# Minibinder variants against bacterial E2 family protein E

A phenylalanine in a loop of the target, bacterial E2 family protein E, lay at the heart of the site covered by this 75-residue helical minibinder. The target's N-terminal segment and a second, proline-containing loop completed the site. All structures and binding outcomes described here were computed, and none was measured.

Target sequence: MSGILAMQLEQLRERFGDVQTRQLPSGTTLVTVPGVRLPEGWSKASTTIRFIVPPGYPFAQLDCFWSDPELRLAHGGPPQNSAPTPIPETVEPALWFSWHLTGPWNPNRDTLSTWMNVVIDRMRQVQ

Starting binder sequence: NELSEEEYEAELNADAEYRAFRRILREYRGKSLAEALRVAVRIMREEGLSEADIRVWGRYFLKYVRRERRRRRAQ

This is the structural model for those sequences.
């Protein structure tokens, strides 16, 4: 693991605790962030969040993320911009969120930790 | 034992990938795509990255620069 990714994982662990990584066959790293708290209006009080770190990170940007496969809005409907889609290169079911950084990716500024801010901001939109 | 911030930064600067990354981002600006890639490849070689790693990072660096420049033109 590169020093860049190792440093950013350490920063992420300081915020979220037991963050796990798994190397996928393509050279992509799967990051798993357990116990992410959700606001009222979701079907669960918390969820595991996963995202992938592509080869060539940090020149390659982070994009999209996955939650627990059963996560829904409290009324039972699916969240917007989501679909049941397995974690890439695995057979693990998950709920995929089509969600993106609103501004341009900046390898000097954007990190795993700032990506989780984007994820959390999406999850605060209970829709 | 936990490292001080200065010791941690020194460990990162001992990493060839980190040094190459920092140098590339300082030096590519204002160059054509071809010149930016040549600079990036030269820096990666100087810092000792393998040819396989240079190919991967070179590919993604070029994609990044193209995407950045397209966005700037569209604004």
């Amino acid at each position: 693991m590169s020093g860049i990714l190792a440093m950013q994982l350490e920063q992420l662990r300081e915020r979220f605790g037991d963050v796990q990584t798994r190397q996928l066959p393509s050279g992509t790293t799967l990051v798993t962030v357990p116990g992410v708290r959700l606001p009222e209006g979701w079907s669960k009080a918390s969820t595991t969040i996963r995202f992938i770190v592509p080869p060539g990170y940090p020149f390659a940007q982070l994009d999209c993320f996955w939650s627990d496969p059963e996560l829904r809005l409290a009324h039972g409907g699916p969240p917007q911009n989501s679909a049941p889609t397995p974690i890439p290169e695995t057979v693990e079911p998950a709920l995929w969120f089509s969600w993106h950084l609103t501004g341009p990716w900046n390898p000097n500024r954007d990190t795993l930790s700032t990506w989780m801010n984007v994820v959390i901001d999406r999850m605060r939109q209970v829709q | 034992n936990e490292l001080s911030e200065e010791e941690y930064e020194a460990e990162l600067n001992a990493d060839a990938e980190y040094r190459a990354f920092r140098r590339i981002l300082r030096e590519y600006r204002g160059k054509s795509l071809a010149e930016a890639l040549r600079v990036a490849v030269r820096i990666m070689r100087e810092e000792g990255l393998s040819e396989a790693d240079i190919r991967v990072w070179g590919r993604y660096f070029l994609k990044y620069v193209r995407r950045e420049r397209r966005r700037r033109r569209a604004q």

In the starting model, that phenylalanine, target F59, was surrounded by F21 and L25 from binder helix 2 and by W57 and F61 from binder helix 4. Helix 1 and the beginning of helix 2 met the target's N-terminal residues S2, G3, I4 and M7, while binder Y64 and R71 reached target P107 and P104, respectively. Each variant was made from, and compared with, the best design so far, called the reference. The starting binder was the first reference.

## I24V

In summary, I24V was a large setback for predicted binding. Binder I24, on helix 2, only grazed target F59, and with valine the binder could not be placed reliably on the target. Valine is one carbon shorter and may have left the edge of F59 uncovered, although so light a contact did not explain the size of the loss.

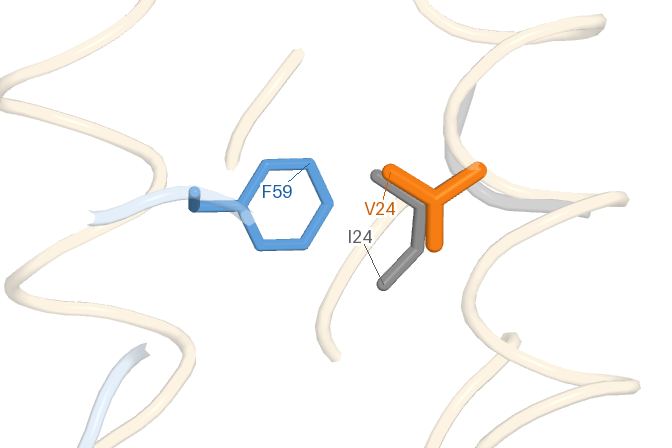
Binder mutation I24V beside target F59, with the old side chain in gray, the new one in orange and the target in blue. Here and below, any dashes link polar atoms that lie close in one sampled model; the text goes by what most predictions agree on, which may be fewer bonds.

## R67V

The verdict on R67V was a severely impaired binder, by prediction. Binder R67, on helix 4, had made only marginal contact with target Q61, and the valine variant had no dependable bound structure. A short, branched side chain lacks arginine's reach and polar tip and is less suited to a helix, and either difference could have mattered.

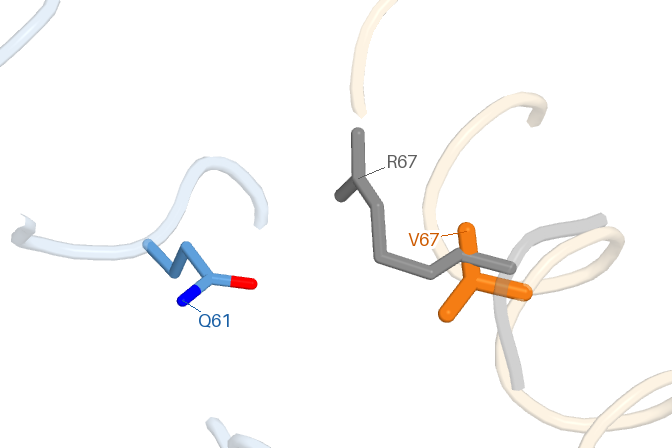
Binder mutation R67V near target Q61.

## W57Y

The predicted change in binding for W57Y was a large decrease. Binder W57, on helix 4, had rested against target I4, G56 and F59, bridging the N-terminal helix and the central loop. With tyrosine, the arrangement of the complex became uncertain. An aromatic ring alone was apparently insufficient, perhaps because spanning these residues took the broader indole.

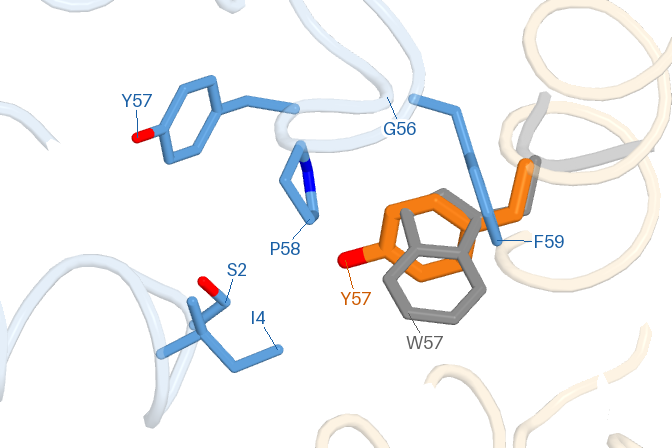
Binder mutation W57Y among target I4, G56, Y57, P58 and F59.

## Y8F

Y8F was flagged with a predicted hold on the target far looser than the reference's. Binder Y8, on helix 1, had lain against target M7, and removing its hydroxyl left the binding mode unresolved. Phenylalanine keeps the ring that would normally suit a methionine neighbor, so this contact did not account for the result.

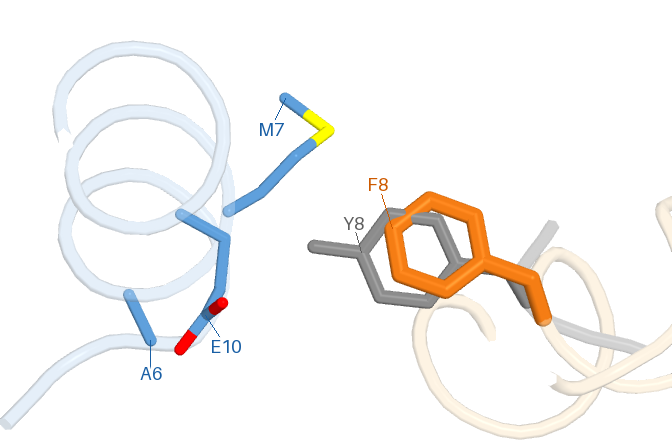
Binder mutation Y8F with target A6, M7 and E10.

## W57S

With W57S built in, the binder was expected to be a much looser partner for the target. The tryptophan had covered target I4, G56 and F59, whereas the serine variant yielded no trustworthy complex. Serine is small and polar, so it probably left a gap between the target's isoleucine and phenylalanine where a large nonpolar surface had been.

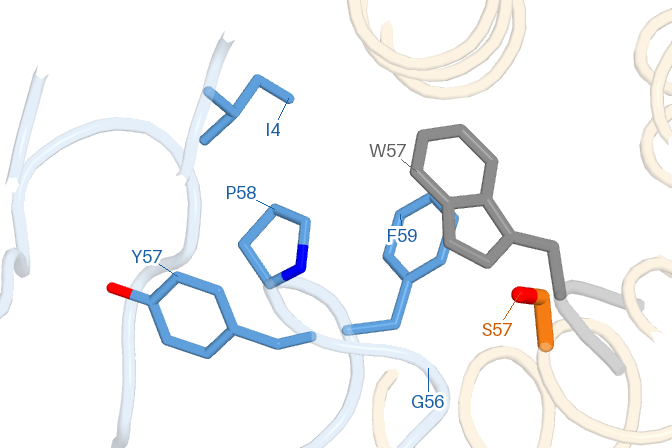
Binder mutation W57S with target I4 and the loop from G56 to F59.

## Y60M

Y60M underperformed the reference by a wide margin in predicted binding. Binder Y60, on helix 4, had lain across target P55, G56 and A60, and no reliable placement emerged with methionine. These small residues leave the loop backbone accessible, and a flat, rigid ring plausibly covered that surface better than a flexible chain could.

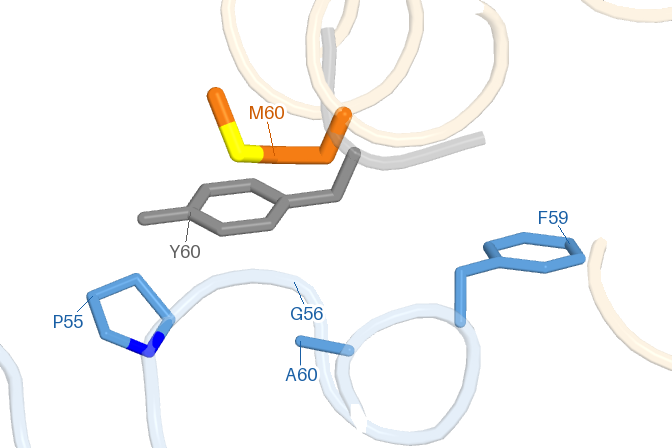
Binder mutation Y60M, overlaid on the earlier design's pose, with target P55, G56, F59 and A60.

## L25M

L25M amounted to a large improvement in predicted binding. On binder helix 2, leucine had contacted target F59, whereas methionine lay against P107 and N108 in the second loop. Its longer, unbranched side chain probably gave it the reach to engage that loop while other binder residues still covered F59.

Contacts also shifted at the target's N-terminus. Binder E17 gained hydrogen bonds to the backbone of target G3 and I4, and binder D15 picked up target M7 as binder Y8 lost it. The mutation was carried forward, and this variant became the reference.

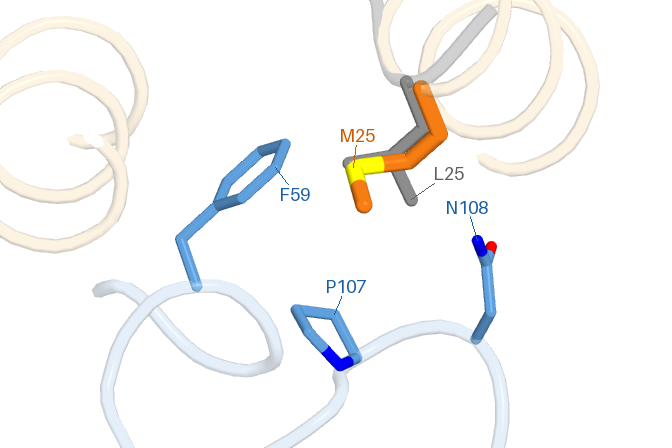
Binder mutation L25M with target F59, P107 and N108.

## M25S

For M25S, the computed verdict was an impaired binder. Serine formed a hydrogen bond to target N108 but gave up methionine's packing against P107 and N108. Binder E17 lost its backbone hydrogen bonds, and binder Y8 returned to target M7 in place of D15. The new polar contact apparently did not make up for the lost nonpolar coverage, and M25 was kept.

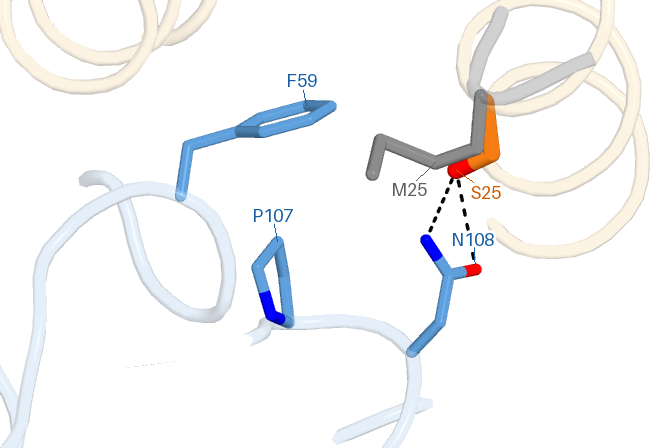
Binder mutation M25S with target F59, P107 and N108.

## V56A

For V56A, modelled binding showed a steep decrease. Binder V56, on helix 4, had sat against target P55, and the alanine variant could not be positioned with any certainty. Valine's methyl groups suit the nonpolar ring of a proline, and alanine was probably too short to meet it.

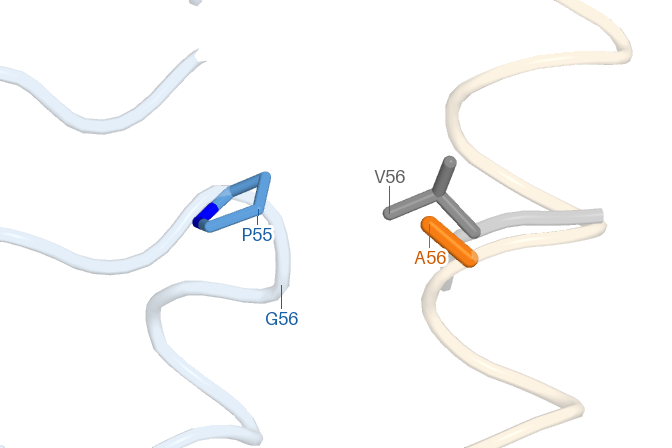
Binder mutation V56A, overlaid on the earlier design's pose, with target P55 and G56.

## F21T

F21T was marked by the prediction as a far looser binder than the reference. Binder F21, on helix 2, had occupied the junction of the site's segments, touching target I4, P58, F59, P107 and N108. Threonine gave no well-defined complex. It was likely too small and too polar for this mostly hydrophobic hollow.

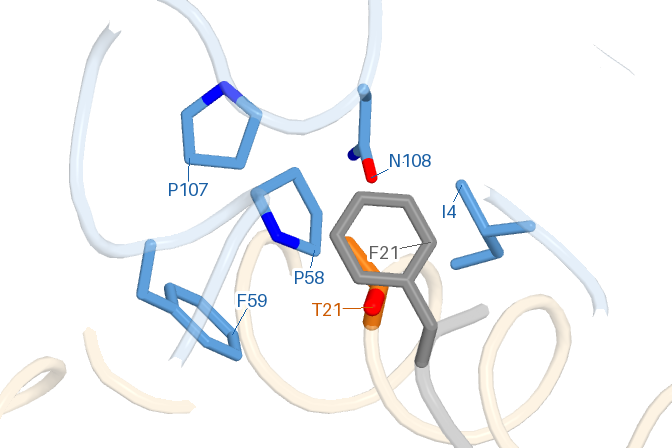
Binder mutation F21T among target I4, P58, F59, P107 and N108.

## W57M

Once W57M was introduced, the target was predicted to find the binder a much looser partner. In the reference, binder W57 contacted target I4, G56, P58 and F59 and formed a hydrogen bond to the backbone of target Y57. Methionine retained only G56 and F59. Together with the tyrosine and serine variants, this suggested that the position needed the full breadth of the indole, and possibly its NH donor too.

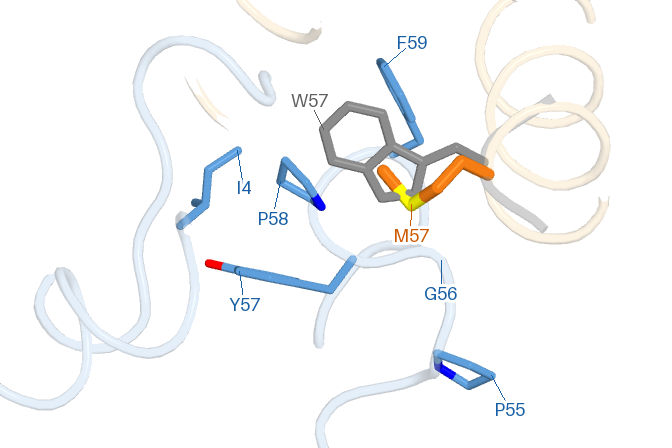
Binder mutation W57M with target I4 and the loop from P55 to F59.

## F21E

Against the reference, F21E fell far short in predicted binding. Phenylalanine had filled the space between target I4, P58, F59, P107 and N108, and with glutamate no convincing bound arrangement was found. Burying a carboxylate is costly, and these largely nonpolar neighbors offered no positive charge to offset it, which probably explained the loss.

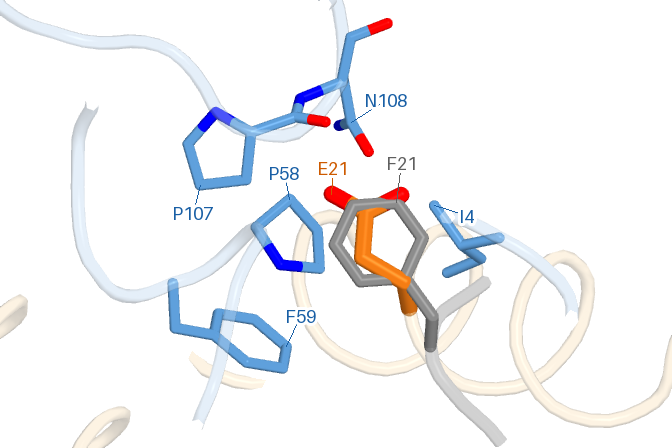
Binder mutation F21E among target I4, P58, F59, P107 and N108.

## R67P

Overall, R67P was a major setback for computed binding. The arginine had just brushed target Q61, and the proline variant's position on the target was uncertain. Proline lacks the backbone NH that a helix needs, so besides removing the arginine it may have distorted helix 4, which carried much of the interface.

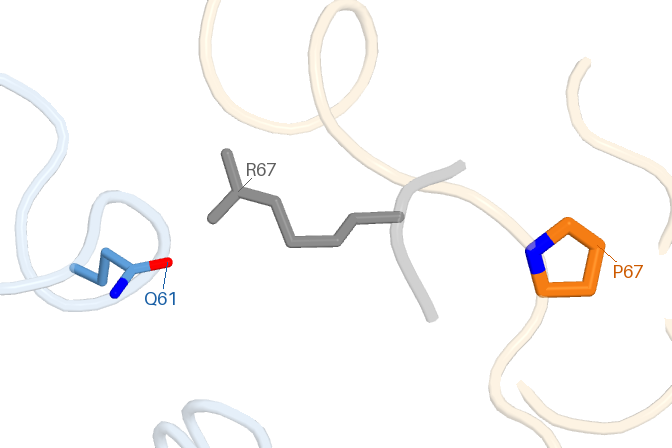
Binder mutation R67P, overlaid on the earlier design's pose, near target Q61.

## R67E

The R67E variant was judged a greatly impaired binder in the prediction. Arginine's slight contact with target Q61 gave way to a glutamate with no lasting target contact, and binder D15 lost target M7. Glutamate is comfortable in helices, so helix disruption was unlikely to explain all the losses at this position. Arginine's length or positive charge may have been the common factor, though the contacts did not establish this.

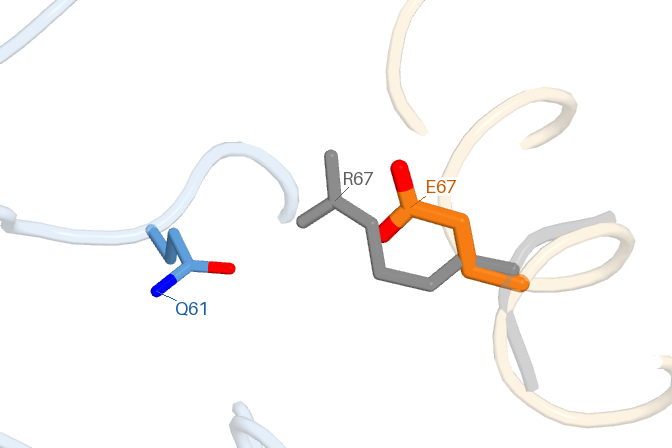
Binder mutation R67E near target Q61.

## E17N

The predicted change in binding for E17N was essentially none. Binder E17, early in helix 2, had contacted target S2 and I4, with hydrogen bonds to S2 and to the backbone of G3 and I4. Asparagine kept only the packing against S2.

Elsewhere, binder D15 gained a hydrogen bond to the backbone of target G3, and binder Y8 met target M7 and Q11. Binder D15, W57 and Y64 lost contact with target M7, P58 and F59, respectively. The gains and losses seemed to balance, and the reference kept E17.

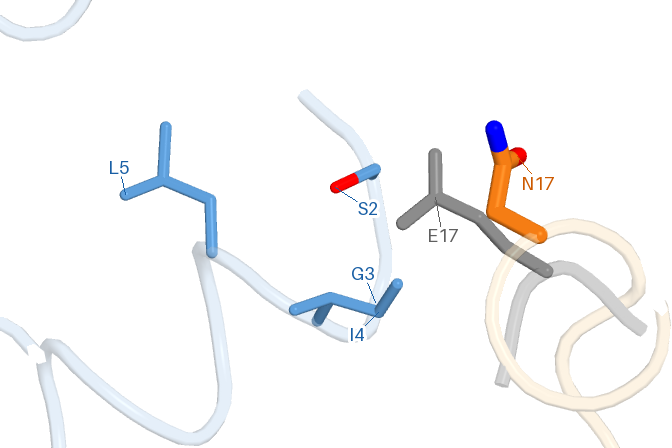
Binder mutation E17N with target S2, G3, I4 and L5.

## F21L

F21L was flagged with a predicted hold on the target tighter than the reference's. Leucine preserved the contacts with target I4, P58, F59 and P107 and dropped the one with N108, while binder Y18 gained a hydrogen bond to target Q8. A smaller side chain that was still hydrophobic may have let helix 2 settle more comfortably against the target. This variant, carrying both F21L and L25M, became the reference.

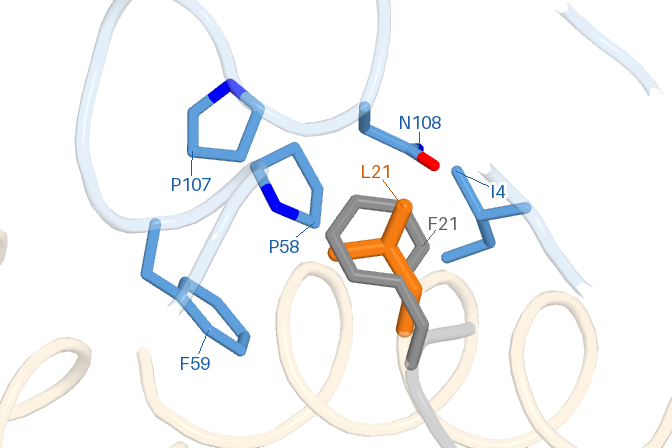
Binder mutation F21L among target I4, P58, F59, P107 and N108.

## N13Q

With N13Q in place, the binder was expected to be a practically unchanged partner. Binder N13, on helix 1, had no persistent target contact, whereas the longer glutamine reached target G3. Binder A14 also met G3, and binder L21 met target N108. In exchange, binder L12 lost target M7, and binder D15 lost its packing with G3 and M7. Contacts at this edge appeared to be traded without net benefit, and the mutation was not carried forward.

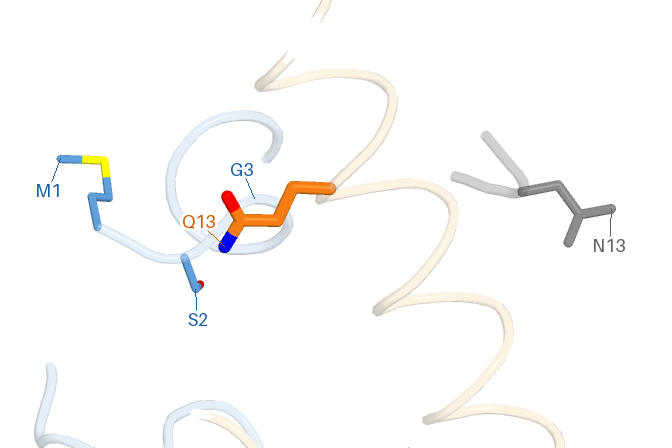
Binder mutation N13Q, with the old binder overlaid on the new pose, beside target M1, S2 and G3.

## L21S

L21S ranked far below the reference in predicted binding. Serine exchanged leucine's contacts with target I4, P58, F59 and P107 for a hydrogen bond to N108, and binder Y18 lost its hold on target I4, M7 and Q8. As with threonine and glutamate, a polar side chain seemed unable to replace hydrophobic bulk at this position. L21 was kept.

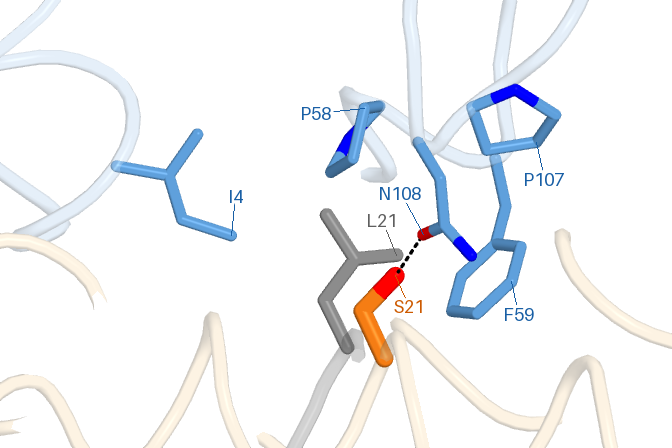
Binder mutation L21S among target I4, P58, F59, P107 and N108.

## F21L with L25M

The best design of the series carried F21L and L25M. Its predicted binding was far better than that of the starting binder, and its interface was modelled with confidence.

Final binder sequence: NELSEEEYEAELNADAEYRALRRIMREYRGKSLAEALRVAVRIMREEGLSEADIRVWGRYFLKYVRRERRRRRAQ

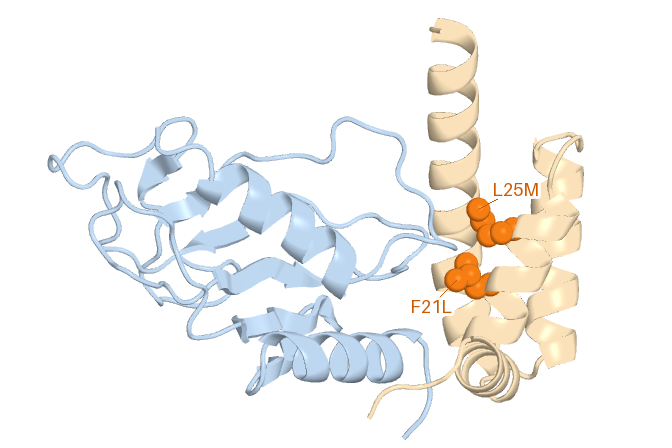
The whole final complex, with the target in pale blue, the binder in pale orange and the mutated binder side chains L21 and M25 as orange spheres.

## What the predictions favored

The predictions favored a hydrophobic core, built from binder helices 2 and 4, around target I4, P58, F59 and P107. Binder position 57 needed tryptophan, which bridged target I4 and the central loop and hydrogen-bonded to the loop's backbone. Position 21 needed a substantial nonpolar side chain, with leucine preferred to phenylalanine. At position 25, methionine reaching target P107 and N108 did better than leucine or serine.

Around that core, the preferred binder residues were I24 beside target F59, V56 against target P55, and Y60 across target P55, G56 and A60. Binder R67, which hydrogen-bonded to target Q61 in the final model, outperformed every replacement tried. The edge facing the target's N-terminus tolerated the polar exchanges N13Q and E17N.

The changes to avoid were polar or charged residues at binder position 21, smaller side chains at 24, 56 and 57, and loss of the ring at 60 or the arginine at 67. Mutations that looked conservative were not necessarily safe, since I24V and Y8F each sharply reduced predicted binding in the starting binder.